# A minibinder against Malacoplasma peptide deformylase

The surface in question on Malacoplasma peptide deformylase is made of helices, short stretches of strand and several glycine-containing loops, with hydrophobic and charged side chains close together. All structures and binding outcomes described here were computed, and none was measured.

Target sequence: MFKKLDPSPKWIVYDNNPVMHKPIEDVVFPLTKEDEHVISQMLSYVDASYEGEADKYDIRAGIGIAAIQLGCPKKIIYIHLDDKNGEHKYLMANPKIIKESTSKMYLKNGEGCLSVKKDHKGLSIRKSIVWVKGIDLFTNKEIEVKATDLLAACFQHEVDHNNNKFYYNRINESDPYYVEKNWEEI

Starting binder, 64 residues: RRPPSSFERAAARSLLRKAERAGASRRGDPDNPRDRAVLERARRQLRYVPDDEFQAAVRELNRD

The two are predicted to dock like this:
């Protein structure tokens, strides 16, 4: 059972901590009490932002989180955001991108990460469409999600954490703002 | 202070869209109490963001 907690900025592990580079394991069922606690933290942190309470808890506003950002090296992600296509809420174990478009996109204002204190300038280049398969931890059933637009960027961002990658690993090193005309700007 | 990321801007827009689904004005009407409350919460959540950037994010939502 997942509990509502009061989120804290002290929960976040940053990219310079060696734990962020440890091998990240698949979730094994049934969930342990430690797994449930980390999930409760993930839900509480992102949902405080979704409800407009990030300031109340002095946390950075965000739309997604991976368990490793809380020091748990297991493949768990939580995304909660609204975009032009509606509300998107996904708590997923063992998420895997099983298909992706050849077309690419980037977010106009770049990306940021709860675990990166000094923002890196540049545009993270993403696939425009991804299909993500995993276990929905709200229902304990397998799901497959076709993601576009902001949701696609967010899924790729959070799945990258499971592979020890940060958004700046997706920025062109020689020209951080390099784009091609056929890439979509979101 | 630094400009908000696309993800921080998205968090503010989520608040505005949530109010819209709950029956508030789609365009953030300051005379509508639900819209005003949501805008105030979003502004506090992004208090480190310059006002011109916050207003740009609100305008971007209303452009849809």
């Amino acid at each position: 059972m997942f509990k509502k907690l009061d989120p804290s900025p002290k929960w976040i592990v940053y990219d310079n901590n060696p734990v962020m580079h440890k091998p990240i394991e698949d979730v094994v069922f049934p969930l342990t009490k430690e797994d449930e606690h980390v999930i409760s933290q993930m839900l509480s942190y992102v949902d405080a932002s979704y409800e407009g309470e990030a300031d109340k808890y002095d946390i950075r506003a965000g739309i997604g989180i991976a368990a490793i950002q809380l020091g748990c090296p297991k493949k768990i992600i939580y995304i909660h955001l609204d975009d032009k296509n509606g509300e998107h809420k996904y708590l997923m174990a063992n998420p895997k991108i099983i298909k992706e478009s050849t077309s690419k996109m980037y977010l106009k204002n770049g990306e940021g990460c709860l675990s990166v204190k000094k923002d890196h300038k540049g545009l993270s280049i993403r696939k425009s469409i991804v299909w993500v398969k995993g276990i929905d931890l709200f229902t304990n059933k397998e799901i497959e999600v076709k993601a576009t637009d902001l949701l696609a960027a967010c899924f790729q961002h959070e799945v990258d954490h499971n592979n020890n990658k940060f958004y700046y690993n997706r920025i062109n090193e020689s020209d951080p703002y390099y784009v091609e005309k056929n890439w979509e700007e979101i | 202070r630094r400009p908000p990321s696309s993800f921080e801007r998205a968090a503010a827009r989520s608040l505005l869209r949530k109010a819209e689904r709950a029956g508030a004005s789609r365009r953030g009407d300051p005379d509508n109490p639900r819209d005003r409350a949501v805008l105030e919460r979003a502004r506090r959540q992004l208090r480190y963001v310059p006002d011109d950037e916050f207003q740009a994010a609100v305008r971007e939502l209303n452009r849809d």

The starting design had no reliable pose on the target. Substitutions always refer to the binder, and each mutant was built from, and compared with, the best design so far.

## The first helix and its flanks

K18R+R47G changed a lysine in the first helix and a loop arginine, neither with assignable contacts. The pair was expected to leave binding about as it was. The mutant still had no settled placement and was set aside.

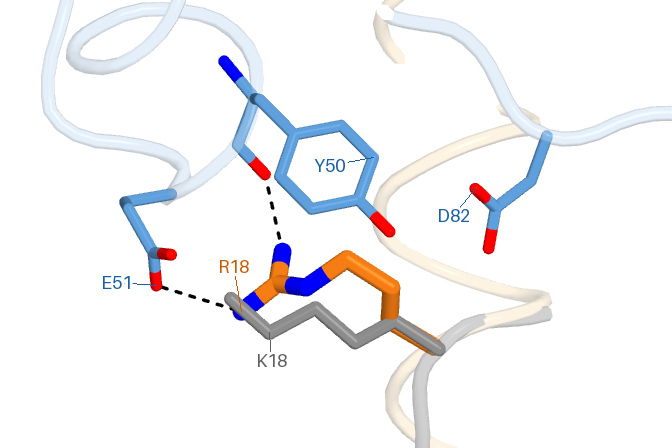
K18R near the target's Y50, E51 and D82, with the old side chain gray, the new one orange and target residues blue. Here and below, any dashes link polar atoms that lie close in one sampled model; the text follows the consensus of the predictions, so the two can differ.

A10G+K18R+A57I, also made from the unplaced start, altered the first helix and the third. The predicted outcome for engagement of the target was a large improvement, and this became the best design so far. R18 formed a salt bridge with the target's E51, hydrogen-bonded to the backbone of Y50 and lay against Y50 and D82. G10 grazed the target's I63 and L150, while I57 made no lasting contact. Arginine suits such an acidic, aromatic patch, but K18R had not sufficed in the previous mutant, so the credit belongs to the combination.

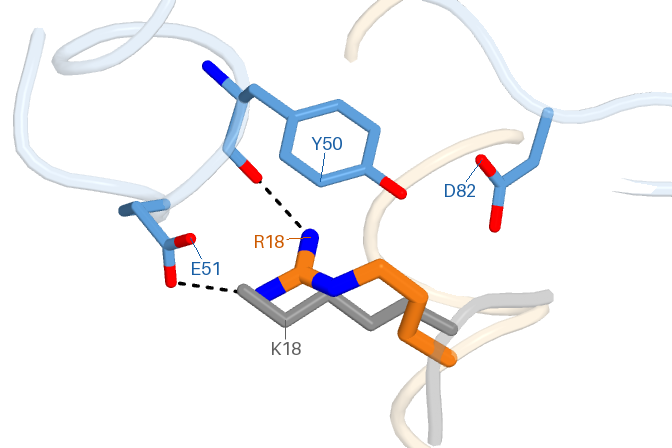
K18R beside the target's Y50, E51 and D82.

S5V+G10A replaced a loop serine that brushed the target's R60 and N109 to G112, and the glycine facing I63 and L150. The modelled association was far weaker than in the best design so far. V5 rested on the target's E111 and G112, and A10 on I63 and L150. The binder's second helix gained contacts, but its F7 lost the target's A153 and C154, and its E8 lost A61. The added bulk may have levered the first helix out of its seat.

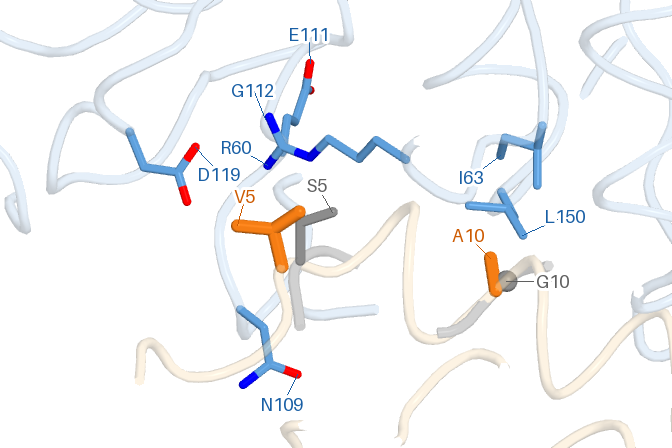
S5V and G10A among the target's R60, I63, N109, E111, G112, D119 and L150.

R9T+L15V+R18Y removed a hydrogen bond to the target's N109, a leucine lying on E51 and G52, and the arginine spanning Y50, E51 and D82. It was predicted to weaken binding greatly. No dependable pose remained. Tyrosine cannot supply the salt bridge, and β-branched threonine and valine are poorer helix formers, so any of these could have contributed.

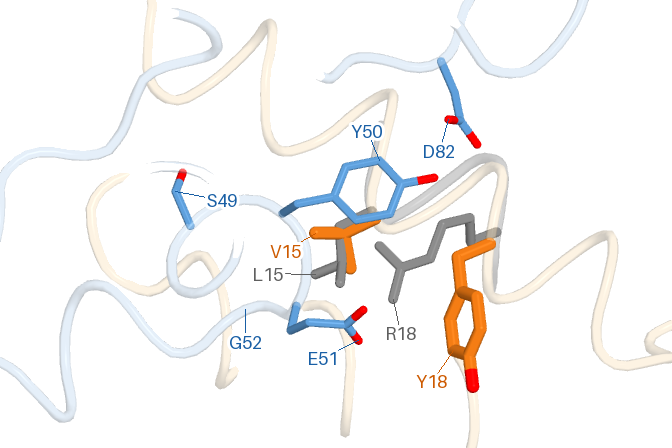
R18Y and L15V laid onto the earlier design's pose, with the target's S49 to G52 and D82.

## The N-terminal segment and the second helix

R2K+S6L+R21K changed arginines paired with the target's D119 and D82, and a serine that touched L107 and hydrogen-bonded to the backbone of N109 and G110. The computed result was a large loss of engagement, with no convincing placement. Both lysines kept their positive charge, which makes S6L the likeliest culprit, though it was not isolated. Leucine needs more room and has no hydroxyl to offer that loop.

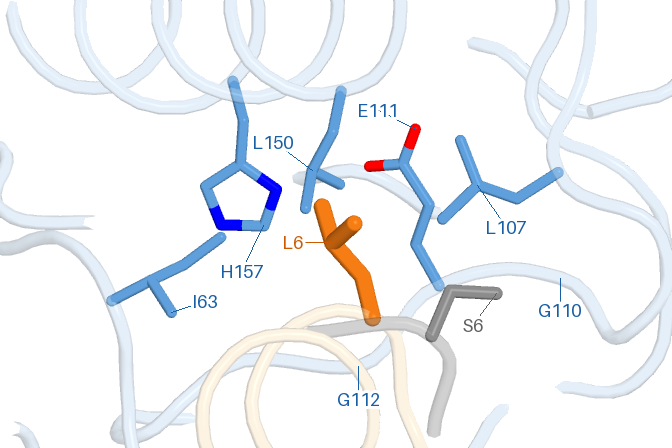
S6L with the target's I63, L107, G110 to G112, L150 and H157.

R2I+S14K+Q45Y replaced the partner of the target's D119, a serine tucked against Y50, L81 and D82, and a second-helix glutamine that lay on G52 and hydrogen-bonded to the E51 backbone. Predicted binding was much weaker than in the best design so far, and the pose was lost. Lysine might seem a good match for the target's D82, but S14 had bonded to that residue's backbone, in a space probably too tight for a long chain.

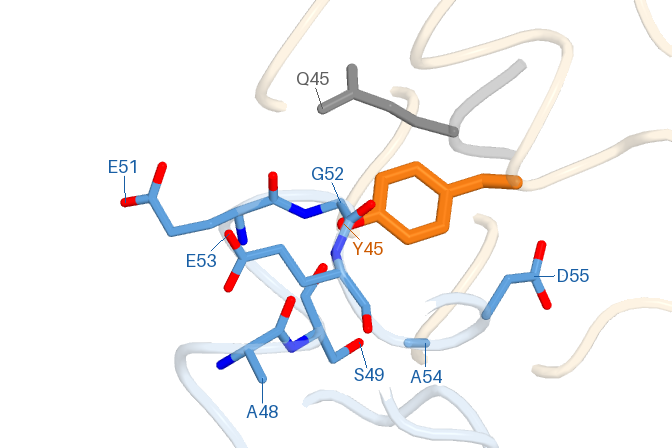
Q45Y laid onto the earlier design's pose, with the target's A48, S49 and E51 to D55.

S5D+Q45K revisited the serine near the target's R60 and the glutamine on E51 and G52. It was expected to improve binding, and both substitutions were carried forward. D5 formed a salt bridge with the target's R60 and settled against E111 and G112, despite the like charge of D119 nearby. K45 stayed on G52 without the hydrogen bond, and some packing by the binder's R9, S14 and R17 disappeared. The new ion pair is the most plausible source of the gain.

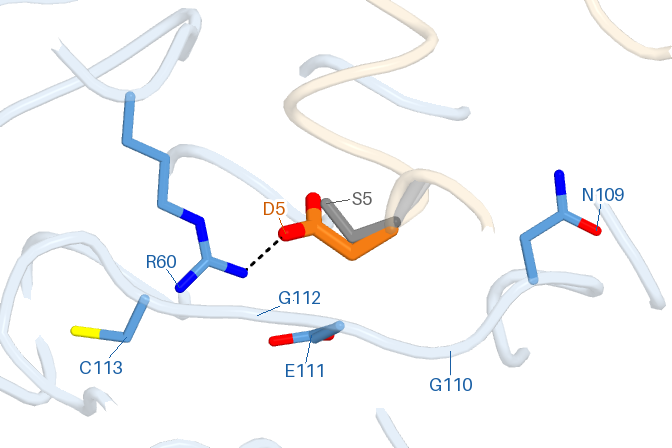
S5D beside the target's R60 and N109 to C113.

## The loop after the second helix, and outlying positions

R9N+Y48N changed an arginine that now only skimmed the target's N109, and a loop tyrosine that covered A54 and A61 and made a backbone hydrogen bond with D55. The predicted effect on engagement was a heavy loss. The binder could no longer be placed reliably. Asparagine probably could not cover the alanines as the ring had, and it is also a weak helix former at position 9.

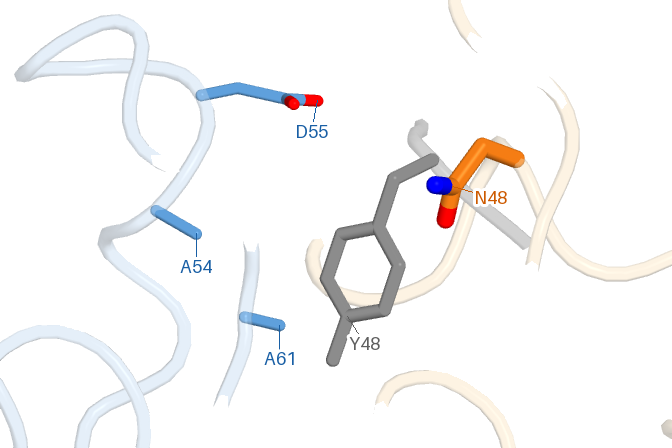
Y48N with the target's A54, D55 and A61.

R13L+G28F+Y48W combined two positions lacking steady target contacts with the same tyrosine over A54, D55 and A61. The modelled interaction was stronger than in the best design so far, and all three substitutions were kept. W48 preserved the backbone hydrogen bond and lay on the target's D55 and A61. The binder's S14 regained L81, and its R17 met D82 and K84. L13 and F28 stayed clear of the target, so the broader ring is the natural explanation, although effects on the fold cannot be excluded.

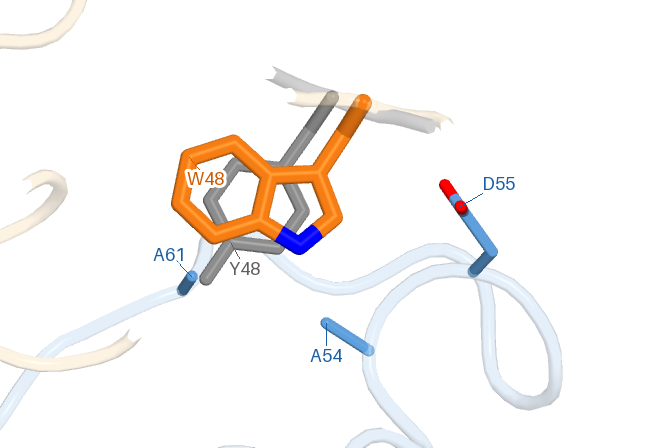
Y48W with the target's A54, D55 and A61.

R2P+A24G+E40A altered the arginine that paired with the target's D119 while sitting near R60, plus two residues without stable contacts. It was predicted to leave binding essentially unchanged and was not adopted. None of the new residues held on to the target. The R2 salt bridge seemed dispensable, perhaps because repulsion from R60 offset it.

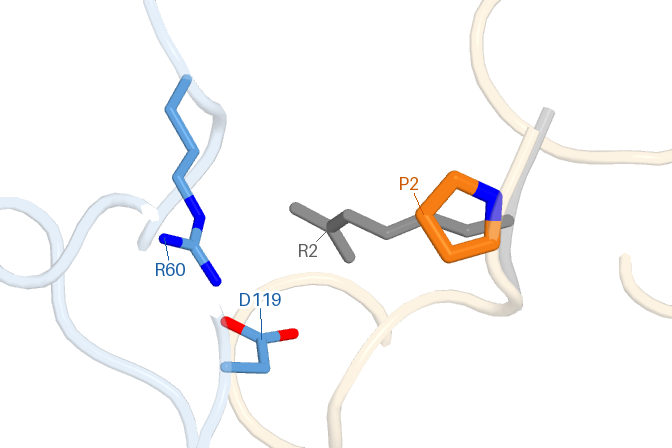
R2P with the target's R60 and D119.

E40A+R47G+D64E involved two acidic residues off the interface and an arginine that just reached the target's D55. The computed outcome was no real change in engagement, so the best design so far stood. G47 still grazed D55, and E64 brushed the target's K84. These positions appeared to contribute little.

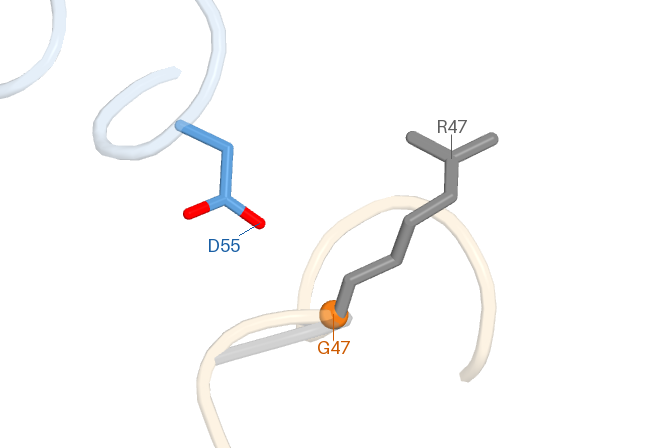
R47G near the target's D55.

## The first helix along the Y50 and D82 patch

A11T+S14E+L15F enlarged an alanine resting on the target's G62, the serine against Y50, L81 and D82, and a leucine now only lightly touching Y50 to G52. Predicted binding fell far below that of the best design so far, and no credible pose survived. Crowding on this closely fitted face is a likely reason, and E14 would also have brought a negative charge toward the target's D82.

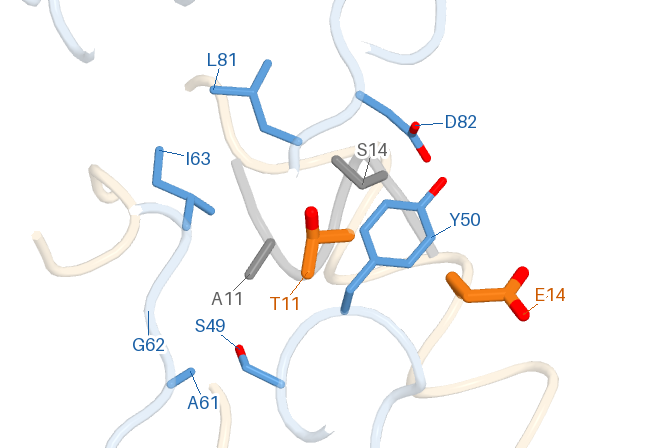
A11T and S14E with the target's S49, Y50, A61 to I63, L81 and D82.

R17L+K45R+R47F replaced an arginine lying along the target's D82 to K84, the lysine on G52 and the arginine at the edge of D55. It was expected to weaken binding. L17 kept D82 and D83 but not K84, R45 only skimmed E51 and G52, and the binder's R21 reached the target's D83 and G86. F47 settled on D55 while W48 lost its hold there. The phenylalanine may have displaced a more useful contact, and leucine is a poorer match than arginine for aspartates.

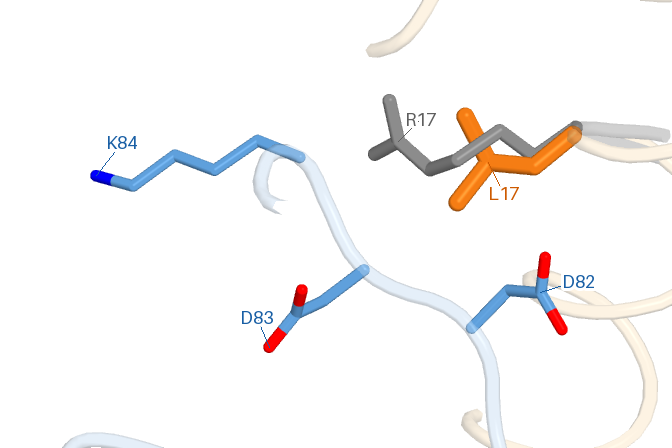
R17L with the target's D82, D83 and K84.

P4L+L13R changed a loop proline that grazed the target's N109 and restored the original arginine at a position with no steady contact. Predicted engagement was about the same, and the mutant was not kept. L4 was just as marginal and R13 found no partner, suggesting that R13L had mattered little in the earlier gain. The binder's R18 lost its salt bridge with the target's E51, so that bridge may not be essential by itself.

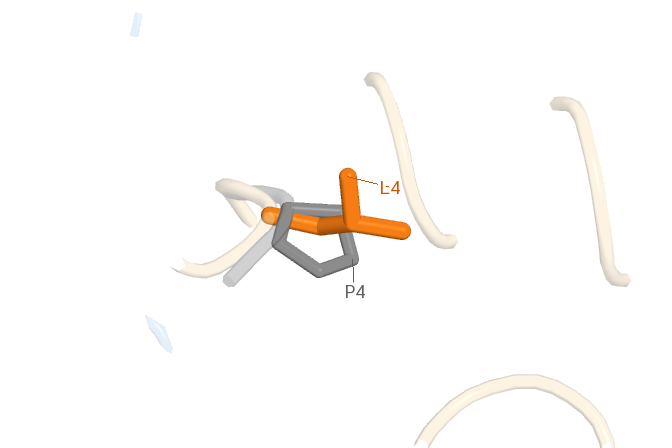
P4L, with no target residue close enough to be drawn.

R2K+E8M+R18Q altered the partner of the target's D119, a glutamate salt-bridged to R60, and the arginine across Y50, E51 and D82. The modelled association was much weaker than in the best design so far, with no trustworthy pose. Since position 2 had tolerated even proline, the likelier cause was neutralizing position 8, position 18 or both.

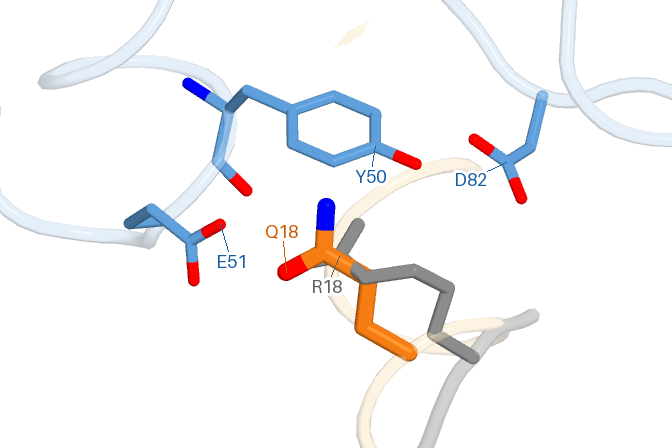
R18Q laid onto the earlier design's pose, with the target's Y50, E51 and D82.

## Outer loops and the inner face of the first helix

N32S+D64E changed two loop residues, neither in regular contact with the target. It was predicted to leave binding much as it was, and neither substitution was retained. S32 made no lasting contact, and E64 again only brushed the target's K84, apparently too lightly to matter.

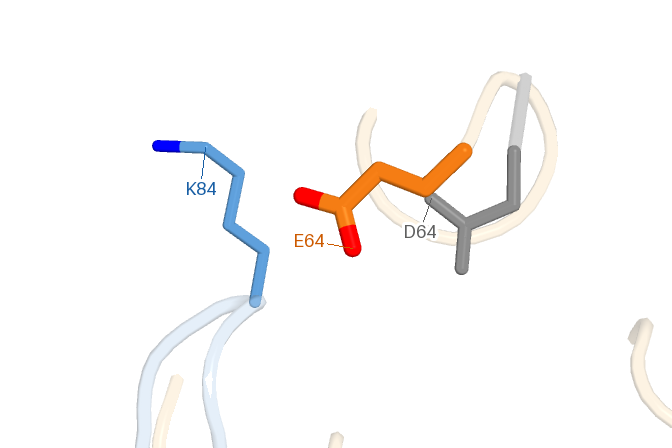
D64E near the target's K84.

S14Y+K45N replaced the serine fitted against the target's Y50, L81 and D82 and the lysine lying on G52. The computed outcome for engagement was a large loss, and the pose dissolved. Lysine, glutamate and tyrosine at position 14 had now each accompanied this result. Their differing chemistry points to size as the shared problem, although each came with other substitutions.

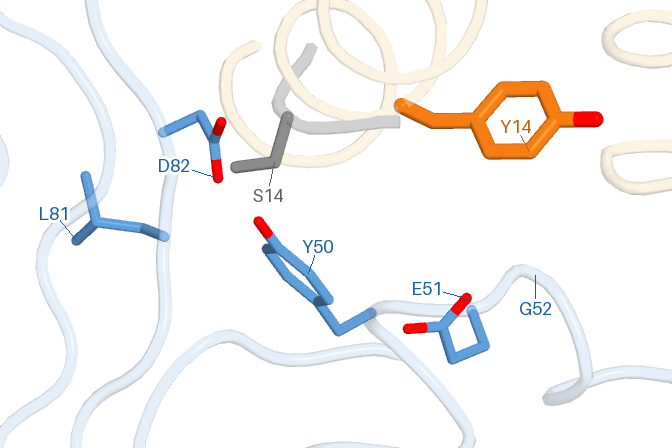
S14Y laid onto the earlier design's pose, with the target's Y50 to G52, L81 and D82.

G10A+R18L changed the glycine facing the target's I63 and L150 and the arginine engaging Y50, E51 and D82. Predicted binding was far weaker than in the best design so far, though a pose remained. A10 pressed on I63 and L150, while L18 kept only its packing on Y50. The binder's L15 and R17 gained contacts with the target's G52 and D82, but S14 lost L81 and R17 lost K84. Both the missing polar contacts and the extra methyl group could be responsible.

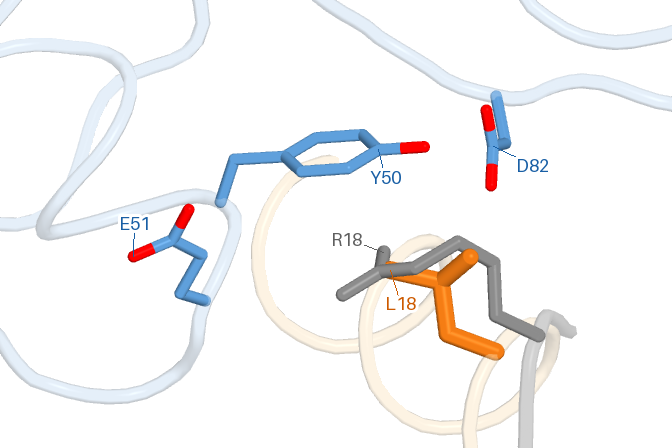
R18L with the target's Y50, E51 and D82.

## What the target wants from a binder

The best design overall was the one produced by R13L+G28F+Y48W. It carried S5D+A10G+R13L+K18R+G28F+Q45K+Y48W+A57I relative to the start, had a confidently modelled interface and was predicted to bind far better.

Final binder: RRPPDSFERGAALSLLRRAERAGASRRFDPDNPRDRAVLERARRKLRWVPDDEFQAIVRELNRD

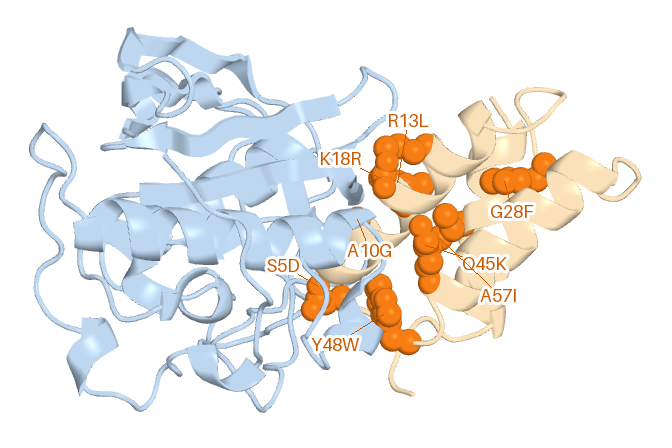
The whole final complex, with the target pale blue, the binder pale orange and side chains that differ from the start as orange spheres.

The predictions favor a first helix that sits close to the target. Its F7, never varied, filled a largely hydrophobic pocket lined by the target's I63, L107, E111, L150, A153, C154 and H157. Around it, the binder did best with small residues: S6 bonding to the backbone of the target's N109 and G110, G10 over I63 and L150, A11 on G62 and S14 against the D82 backbone.

They also favor matched charges along that helix, with acidic D5 and E8 facing the target's R60, and arginines at 17 and 18 reaching the target's D82 to K84 and its Y50 and E51. Beyond it, the preferred residues were a large aromatic at 48, over the target's D55 and A61, and lysine at 45, on G52. Binder positions 2, 4, 13, 24, 32, 40 and 64 looked tolerant.

The changes to avoid are added bulk at 6, 10, 11 or 14, loss of charge at 8 or 18, and a small polar residue at 48. Because substitutions always came in groups, each of these preferences is an inference from the predicted structures.